Engineer: The target is a globin from Chitinophaga: MAQKETRVITVVDQKITGLPRGTYALLELYCTDLDCDCRNVYINVINQAFDAPLATISYGWEELAFYKEWMGGDDEMLAEFKGPALTTFATQSQFAQRWLEILTDILNTDVAYVNRLQQHYQLVKTSIKDKQIKK

The starting nanobody, numbered sequentially, is: QVKLQESGGGLVQPGESLTLSCAVSVRLNDNTRYGWYRQAPGKQREMVASIDGDGDTIYLDSVKGRFTVSRDNTKNTVKLQMNSLKPEDTAIYYCNAREQEGNNITLYWGQGTQVTVSS

This is the structural model for those sequences.
Amino acid sequence: MAQKETRVITVVDQKITGLPRGTYALLELYCTDLDCDCRNVYINVINQAFDAPLATISYGWEELAFYKEWMGGDDEMLAEFKGPALTTFATQSQFAQRWLEILTDILNTDVAYVNRLQQHYQLVKTSIKDKQIKK
Amino acid sequence: QVKLQESGGGLVQPGESLTLSCAVSVRLNDNTRYGWYRQAPGKQREMVASIDGDGDTIYLDSVKGRFTVSRDNTKNTVKLQMNSLKPEDTAIYYCNAREQEGNNITLYWGQGTQVTVSS
Repeated sequence: MAQKETRVITVVDQKITGLPRGTYALLELYCTDLDCDCRNVYINVINQAFDAPLATISYGWEELAFYKEWMGGDDEMLAEFKGPALTTFATQSQFAQRWLEILTDILNTDVAYVNRLQQHYQLVKTSIKDKQIKK
Repeated sequence: QVKLQESGGGLVQPGESLTLSCAVSVRLNDNTRYGWYRQAPGKQREMVASIDGDGDTIYLDSVKGRFTVSRDNTKNTVKLQMNSLKPEDTAIYYCNAREQEGNNITLYWGQGTQVTVSS
């Protein structure tokens, strides 16, 4: 669906960054439940040289108060879901913390990217709703 | 390809000022966000300040009003003016360039310069 809009990050100097040189794709995973107003994305950092994601990062684009009202009062779960944060349900590579640092900066500074994440979330929800309407 | 070299670090007293400079090996590009990260011992690396091609700046909350990031296109340098320094500003400071072309980002980092603030 969004391969043309998939964010790609190139790392050019392993000694300085601590990350393998190469090209990484930021794959987006969205909830498909029409009854869920989660406003969140899971981002997998992918490189073809690795069999598994180097990081899985949760990110919510709404303010913390939105998620607190929606989810209730477990501060640790709330902070992870709002993110950006490494998810506890995924195995994280030795590089995951460095990717979290990079992704946090991008998510805080690239308004167009965050807007595109929201648009992709809505496209997923709309696609499922349209299938139900056709029935 | 793009090389970043930091300078201007040192040992200073609380309340003093320092100016960090980052020499960029190419002309500064409008499609690149230049910035400064820092990493204190035992802590995660954090973004301190950045500036885009339009001159729009972003700062870490704890440095707002004390630090100023700027770019000088004629000298191909990015600077961080650090005023009213505190012991908690002690860290290695890294220059960063985030070059963007469409959906593709290329990240460049300098090797860092030490800033130590001690009484």

Analyst: All structures and outcomes here are computed, so "better" and "worse" reflect predicted interfaces, not measured affinities.

Engineer: The first trial is E99→D + N103→D, in the binder's CDR3. E99 has no steady contact. N103 lies along target residues K4 to V8 and hydrogen-bonds to target R116. What happens?

Analyst: The design is predicted to bind better and becomes the running best. D103 keeps backbone bonds to target R7 and V8 and forms salt bridges with R7 and R116, although binder R98 loses its bridge to target D105. An acid probably suits these arginines, but the replacements come together, so credit is uncertain.

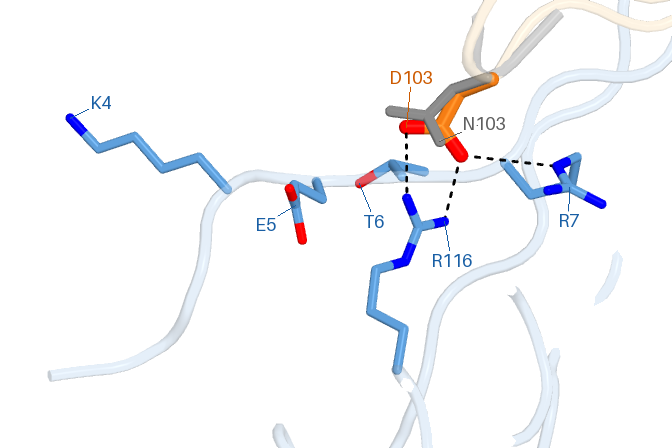
N103→D beside target K4, E5, T6, R7 and R116, with the old side chain gray, the new one orange and target residues blue. In every panel, a dashed line is a polar contact in that particular model; the text goes by what most predictions agree on, which may be fewer bonds.

Engineer: What about I58→Y + R98→P? I58, in CDR2, rests on target T109. R98, in CDR3, touches target I106 and hydrogen-bonds to T109 and the D105 backbone.

Analyst: Predicted binding is far worse, with no reliable placement of the binder. Proline removes arginine's hydrogen-bonding groups and constrains the backbone, either of which could be responsible, as could the tyrosine.

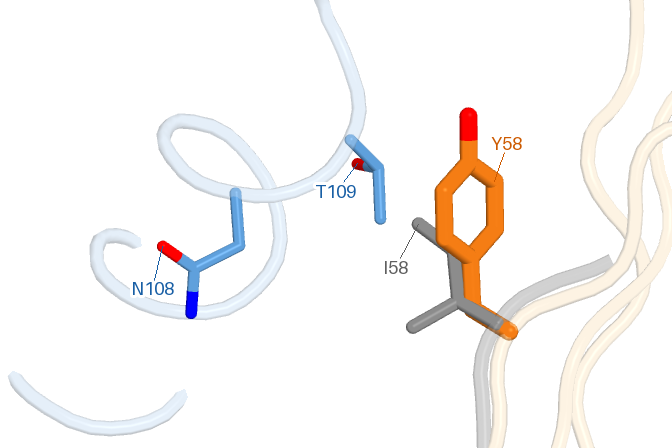
I58→Y near target N108 and T109, overlaid on the earlier pose.

Engineer: Next is I105→M + L107→K. Both CDR3 residues pair with the backbone of the target's V8–T10 strand. I105 also touches target R7, while L107 nestles against target I9 and I102.

Analyst: The modelled interface deteriorates sharply, leaving no dependable pose. Putting lysine's charge between two isoleucines is plausibly costly, though methionine may contribute.

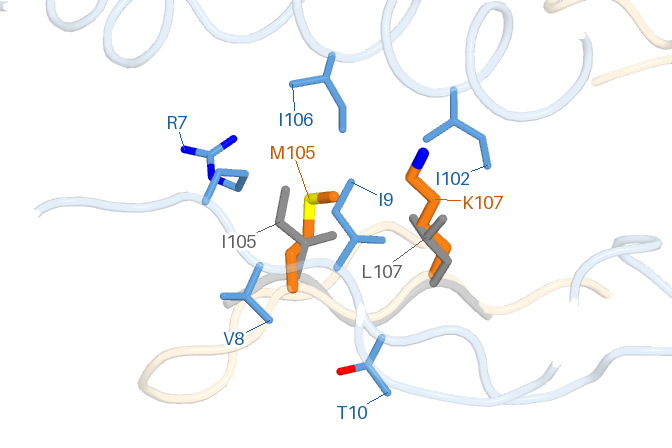
I105→M + L107→K with target R7, V8, I9, T10, I102 and I106, overlaid on the earlier pose.

Engineer: How does N31→E + I58→W + Q100→L + E101→D fare? Binder N31 in CDR1 and E101 in CDR3 lack steady contacts. Q100 grazes target R7 and D110, and I58 meets target T109.

Analyst: The modelled interface improves, making this the running best. W58 still lies on T109, L100 only brushes R7, and both acids remain out of steady contact. Binder N104 gains a hydrogen bond to target T10, while D103 loses its bridge to R7. Tryptophan may cover T109 more fully, but its effect is not isolated.

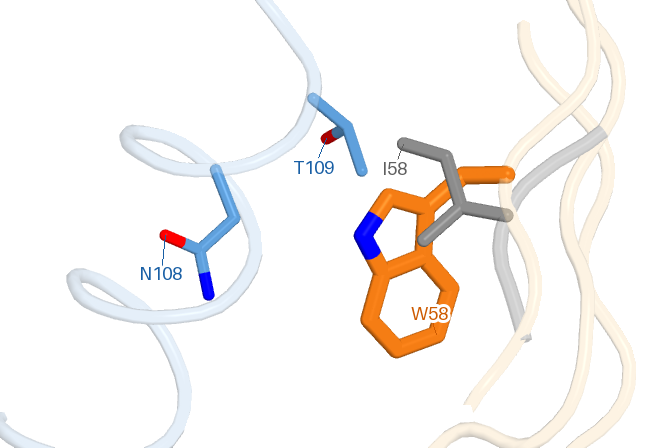
I58→W beside target N108 and T109.

Engineer: And S50→A + Y108→F? S50, in CDR2, just reaches target T109, and Y108, in CDR3, leans on target V12.

Analyst: The pair is predicted to impair binding severely, and the binder's position becomes uncertain. Each replacement removes only a hydroxyl, and the earlier contacts do not explain so large a loss.

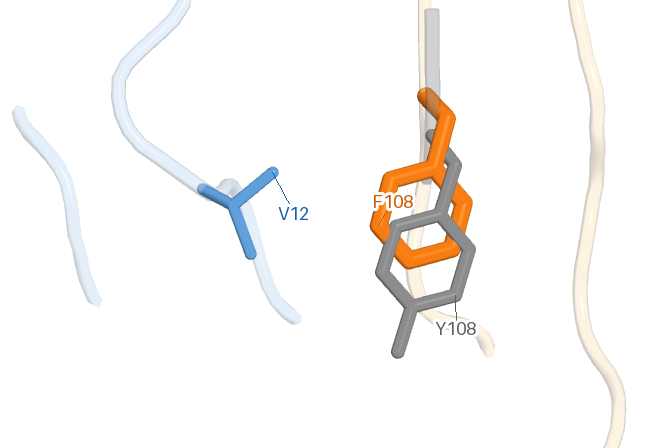
Y108→F beside target V12.

Engineer: Consider R98→L + L107→R. R98 contacts I106 and hydrogen-bonds to T109 on the target's helix, while L107 sits against target I9 and I102.

Analyst: This is predicted to bind much worse, without a trustworthy pose. Leucine cannot make arginine's side-chain hydrogen bond, and arginine brings charge to a nonpolar patch. Either mismatch could matter.

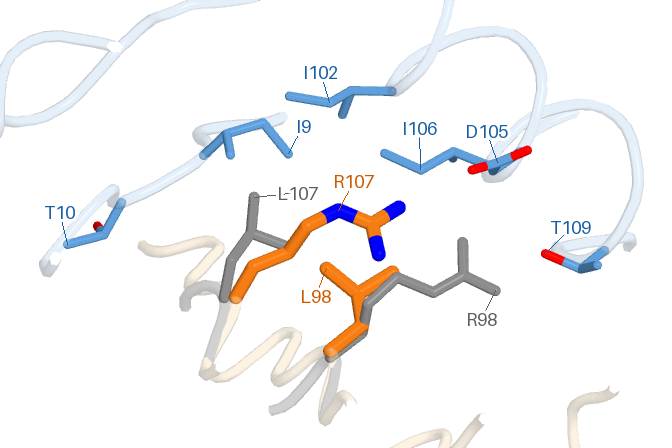
R98→L + L107→R with target I9, T10, I102, D105, I106 and T109, overlaid on the earlier pose.

Engineer: Now R33→W + L100→R + D103→N + N104→E. R33, in CDR1, hydrogen-bonds to the backbone of target T109. L100 skims target R7, D103 bridges to target R116, and N104 touches target V8 and bonds to T10.

Analyst: Modelled binding falls steeply. W33 touches T109 without the hydrogen bond, N103 gives up the salt bridge, and R100 comes close to R7 and R116. E104 keeps its predecessor's contacts. Adding positive charge and removing negative charge near those target arginines probably hurts.

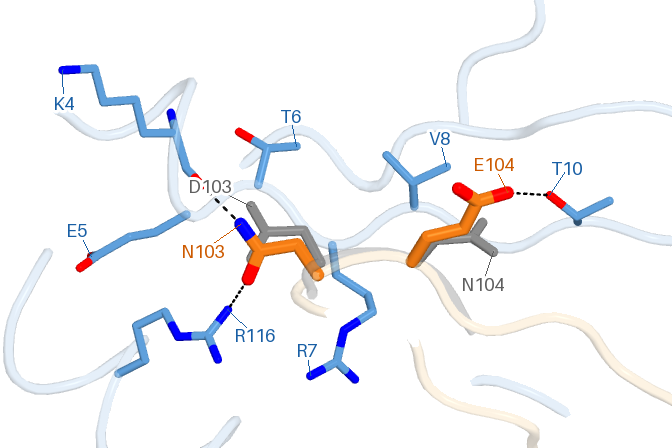
D103→N + N104→E with target K4, E5, T6, R7, V8, T10 and R116.

Engineer: What comes of N29→T + D56→N? These binder residues, in CDR1 and CDR2, make no steady target contact.

Analyst: They are predicted to improve binding and join the running best. Neither new residue makes steady contact either. Binder R45 is no longer close to target R98, which may ease repulsion, but the contacts do not show how these replacements cause that.

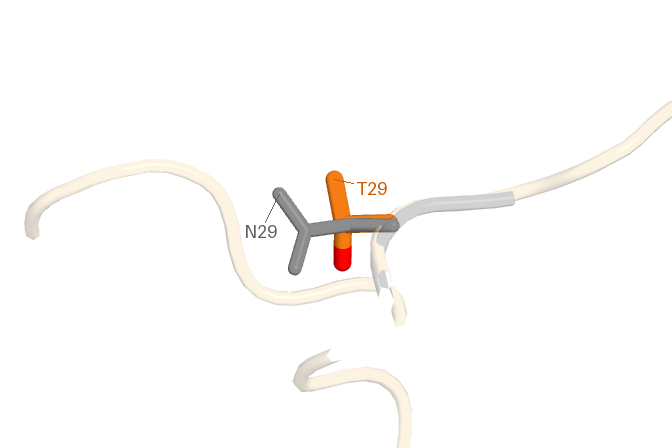
N29→T, with no target residue near enough to draw.

Engineer: Take D103→L + T106→I. D103 has its salt bridge to target R116, and T106, also in CDR3, rests on target T10.

Analyst: The modelled interface deteriorates greatly. L103 keeps the backbone bonds and touches target K4, E5 and T6, but cannot pair with R116's charge. Binder I106 still meets T10, and binder R45 again approaches target R98. The lost salt bridge is a likely cause, consistent with the earlier predicted preference for aspartate.

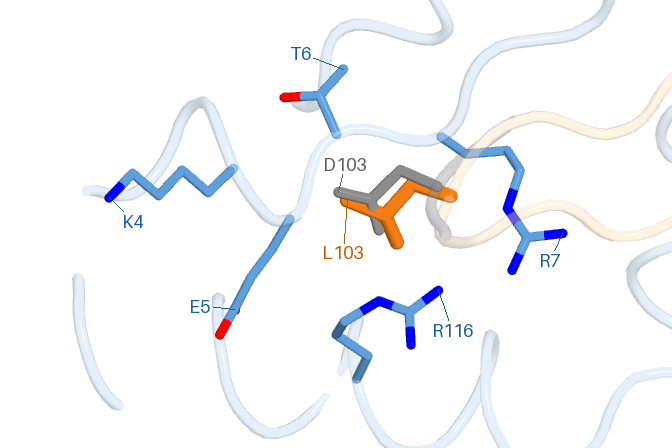
D103→L with target K4, E5, T6, R7 and R116.

Engineer: How about W58→F + Y108→W? W58 lies on target T109 and Y108 on target V12.

Analyst: Binding is predicted to be far worse. Both contacts persist, and F58 also reaches target N108. However, binder R33 and N104 lose their hydrogen bonds to target T109 and T10, and binder R45 nears target R98. The altered ring sizes may shift the binder, at a cost that new framework contacts with target Q97 and E101 do not offset.

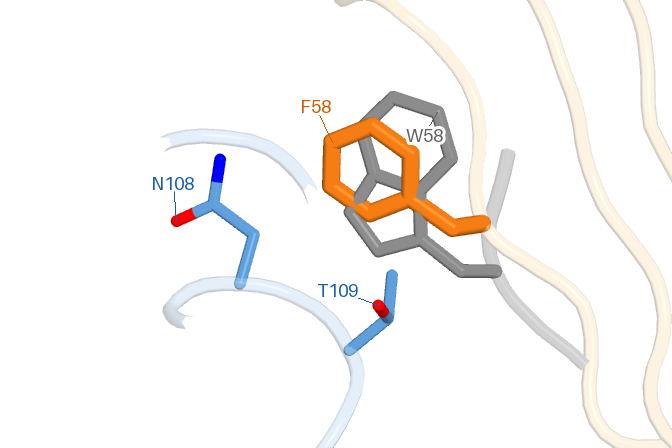
W58→F beside target N108 and T109.

Engineer: Next comes I105→M + Y108→M. I105 now fits against target R7 and I9, and Y108 against target V12.

Analyst: A large drop in binding is predicted. M105 keeps the strand pairing but trades I9 for target I106, while M108 hardly reaches V12. Binder D103 and N104 lose hydrogen bonds to target R7 and T10. Flexible methionines may support this stretch less well than a branched side chain and a ring.

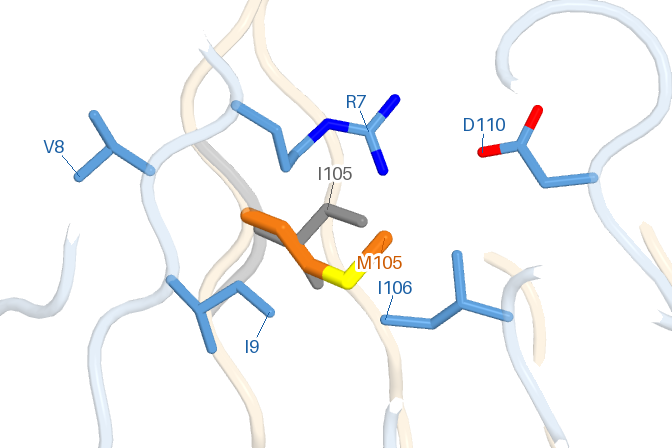
I105→M with target R7, V8, I9, I106 and D110.

Engineer: What of R98→S + L107→W? R98 reaches target I106 and T109, and L107 lies against target I9 and I102.

Analyst: The pair is predicted to impair binding heavily, and no convincing pose emerges. Serine may be too short to reach the helix, and tryptophan too bulky for leucine's place.

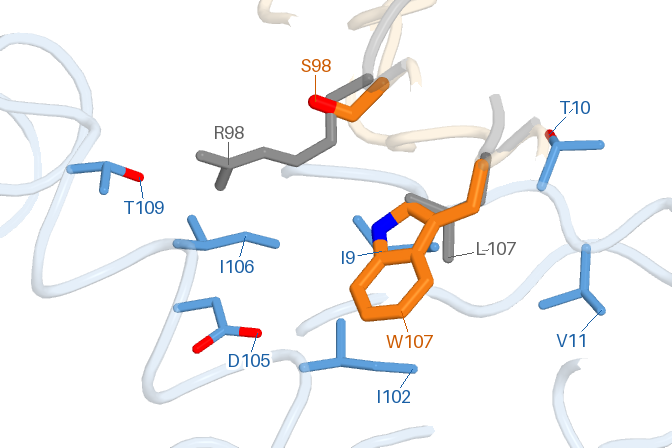
R98→S + L107→W with target I9, T10, V11, I102, D105, I106 and T109, overlaid on the earlier pose.

Engineer: And N104→F + L107→M? N104 touches target V8 and hydrogen-bonds to T10, while L107 meets target I9 and I102.

Analyst: Predicted binding is much worse, with the pose unresolved. Phenylalanine has no polar group to offer T10, and methionine, though nonpolar, lacks leucine's branching. Their effects cannot be separated.

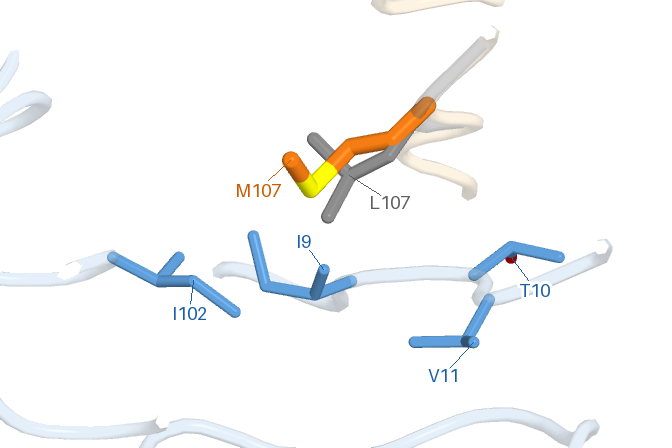
L107→M with target I9, T10, V11 and I102, overlaid on the earlier pose.

Engineer: Then W58→V + L107→I. W58 covers target T109, and L107 contacts target I9 and I102, with backbone pairing to T10.

Analyst: It is predicted to bind worse, though less dramatically than the other designs altering binder position 107. All those contacts survive, so they do not explain the decline. Valine may cover less surface, or isoleucine's branch may fit less snugly.

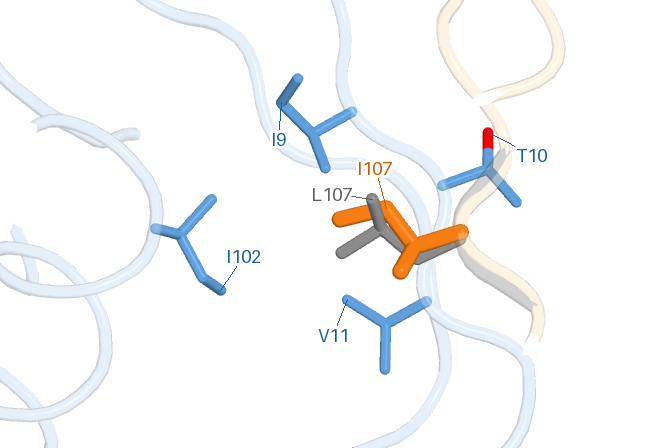
L107→I with target I9, T10, V11 and I102.

Engineer: What happens with N104→S + Y108→W? N104 contacts target V8 and T10, and Y108 contacts target V12.

Analyst: The modelled interface deteriorates badly and yields no reliable pose. Serine may fall short of T10. Tryptophan at 108 also featured in an earlier large loss, but never appears alone.

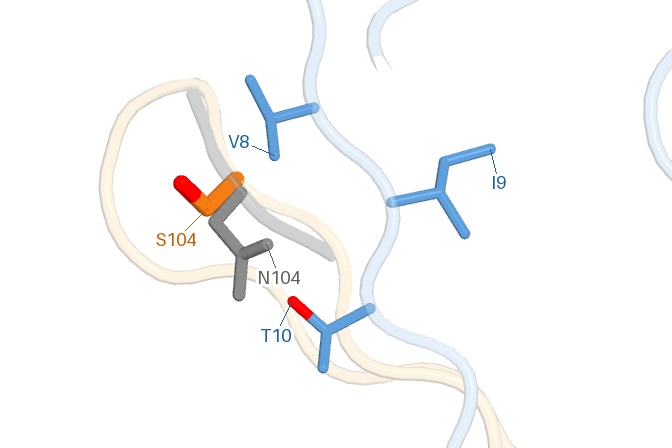
N104→S with target V8, I9 and T10.

Engineer: Which design comes out best overall?

Analyst: The running best from the eighth trial, carrying N29→T + N31→E + D56→N + I58→W + E99→D + Q100→L + E101→D + N103→D. It is predicted to bind far better than the start, with a confidently modelled interface: QVKLQESGGGLVQPGESLTLSCAVSVRLTDETRYGWYRQAPGKQREMVASIDGDGNTWYLDSVKGRFTVSRDNTKNTVKLQMNSLKPEDTAIYYCNARDLDGDNITLYWGQGTQVTVSS

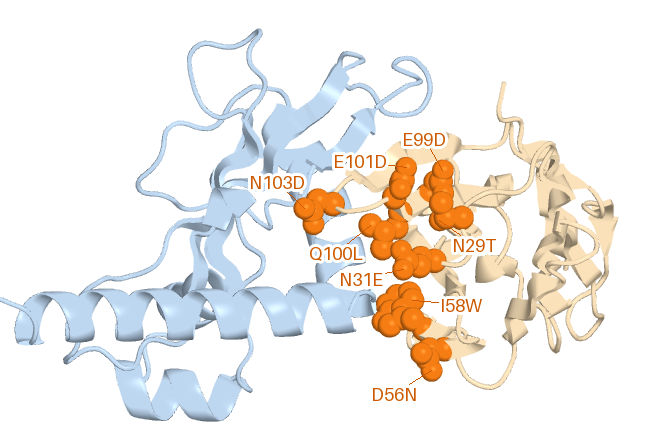
The final complex, with the target pale blue, the binder pale orange and side chains that differ from the start as orange spheres.

Engineer: What does this target want from a binder?

Analyst: The predictions favor a CDR3 that pairs backbone to backbone with the target's V8–T10 strand. Along it, they favor an acid at binder position 103 for target R116, asparagine at 104 for T10, isoleucine at 105 for I9, leucine at 107 for I9 and I102, and tyrosine at 108 for V12.

Against the target's helix, the favored design has binder R33 and R98 hydrogen-bonding to T109, the broad ring of W58 resting on it, and framework Y37 bonding to target D105.

The predictions disfavor charge or extra bulk at binder position 107, replacing binder R98 or Y108, and positive charge near target R7, R98 and R116. Because every trial combines replacements, these preferences remain inferences about individual positions.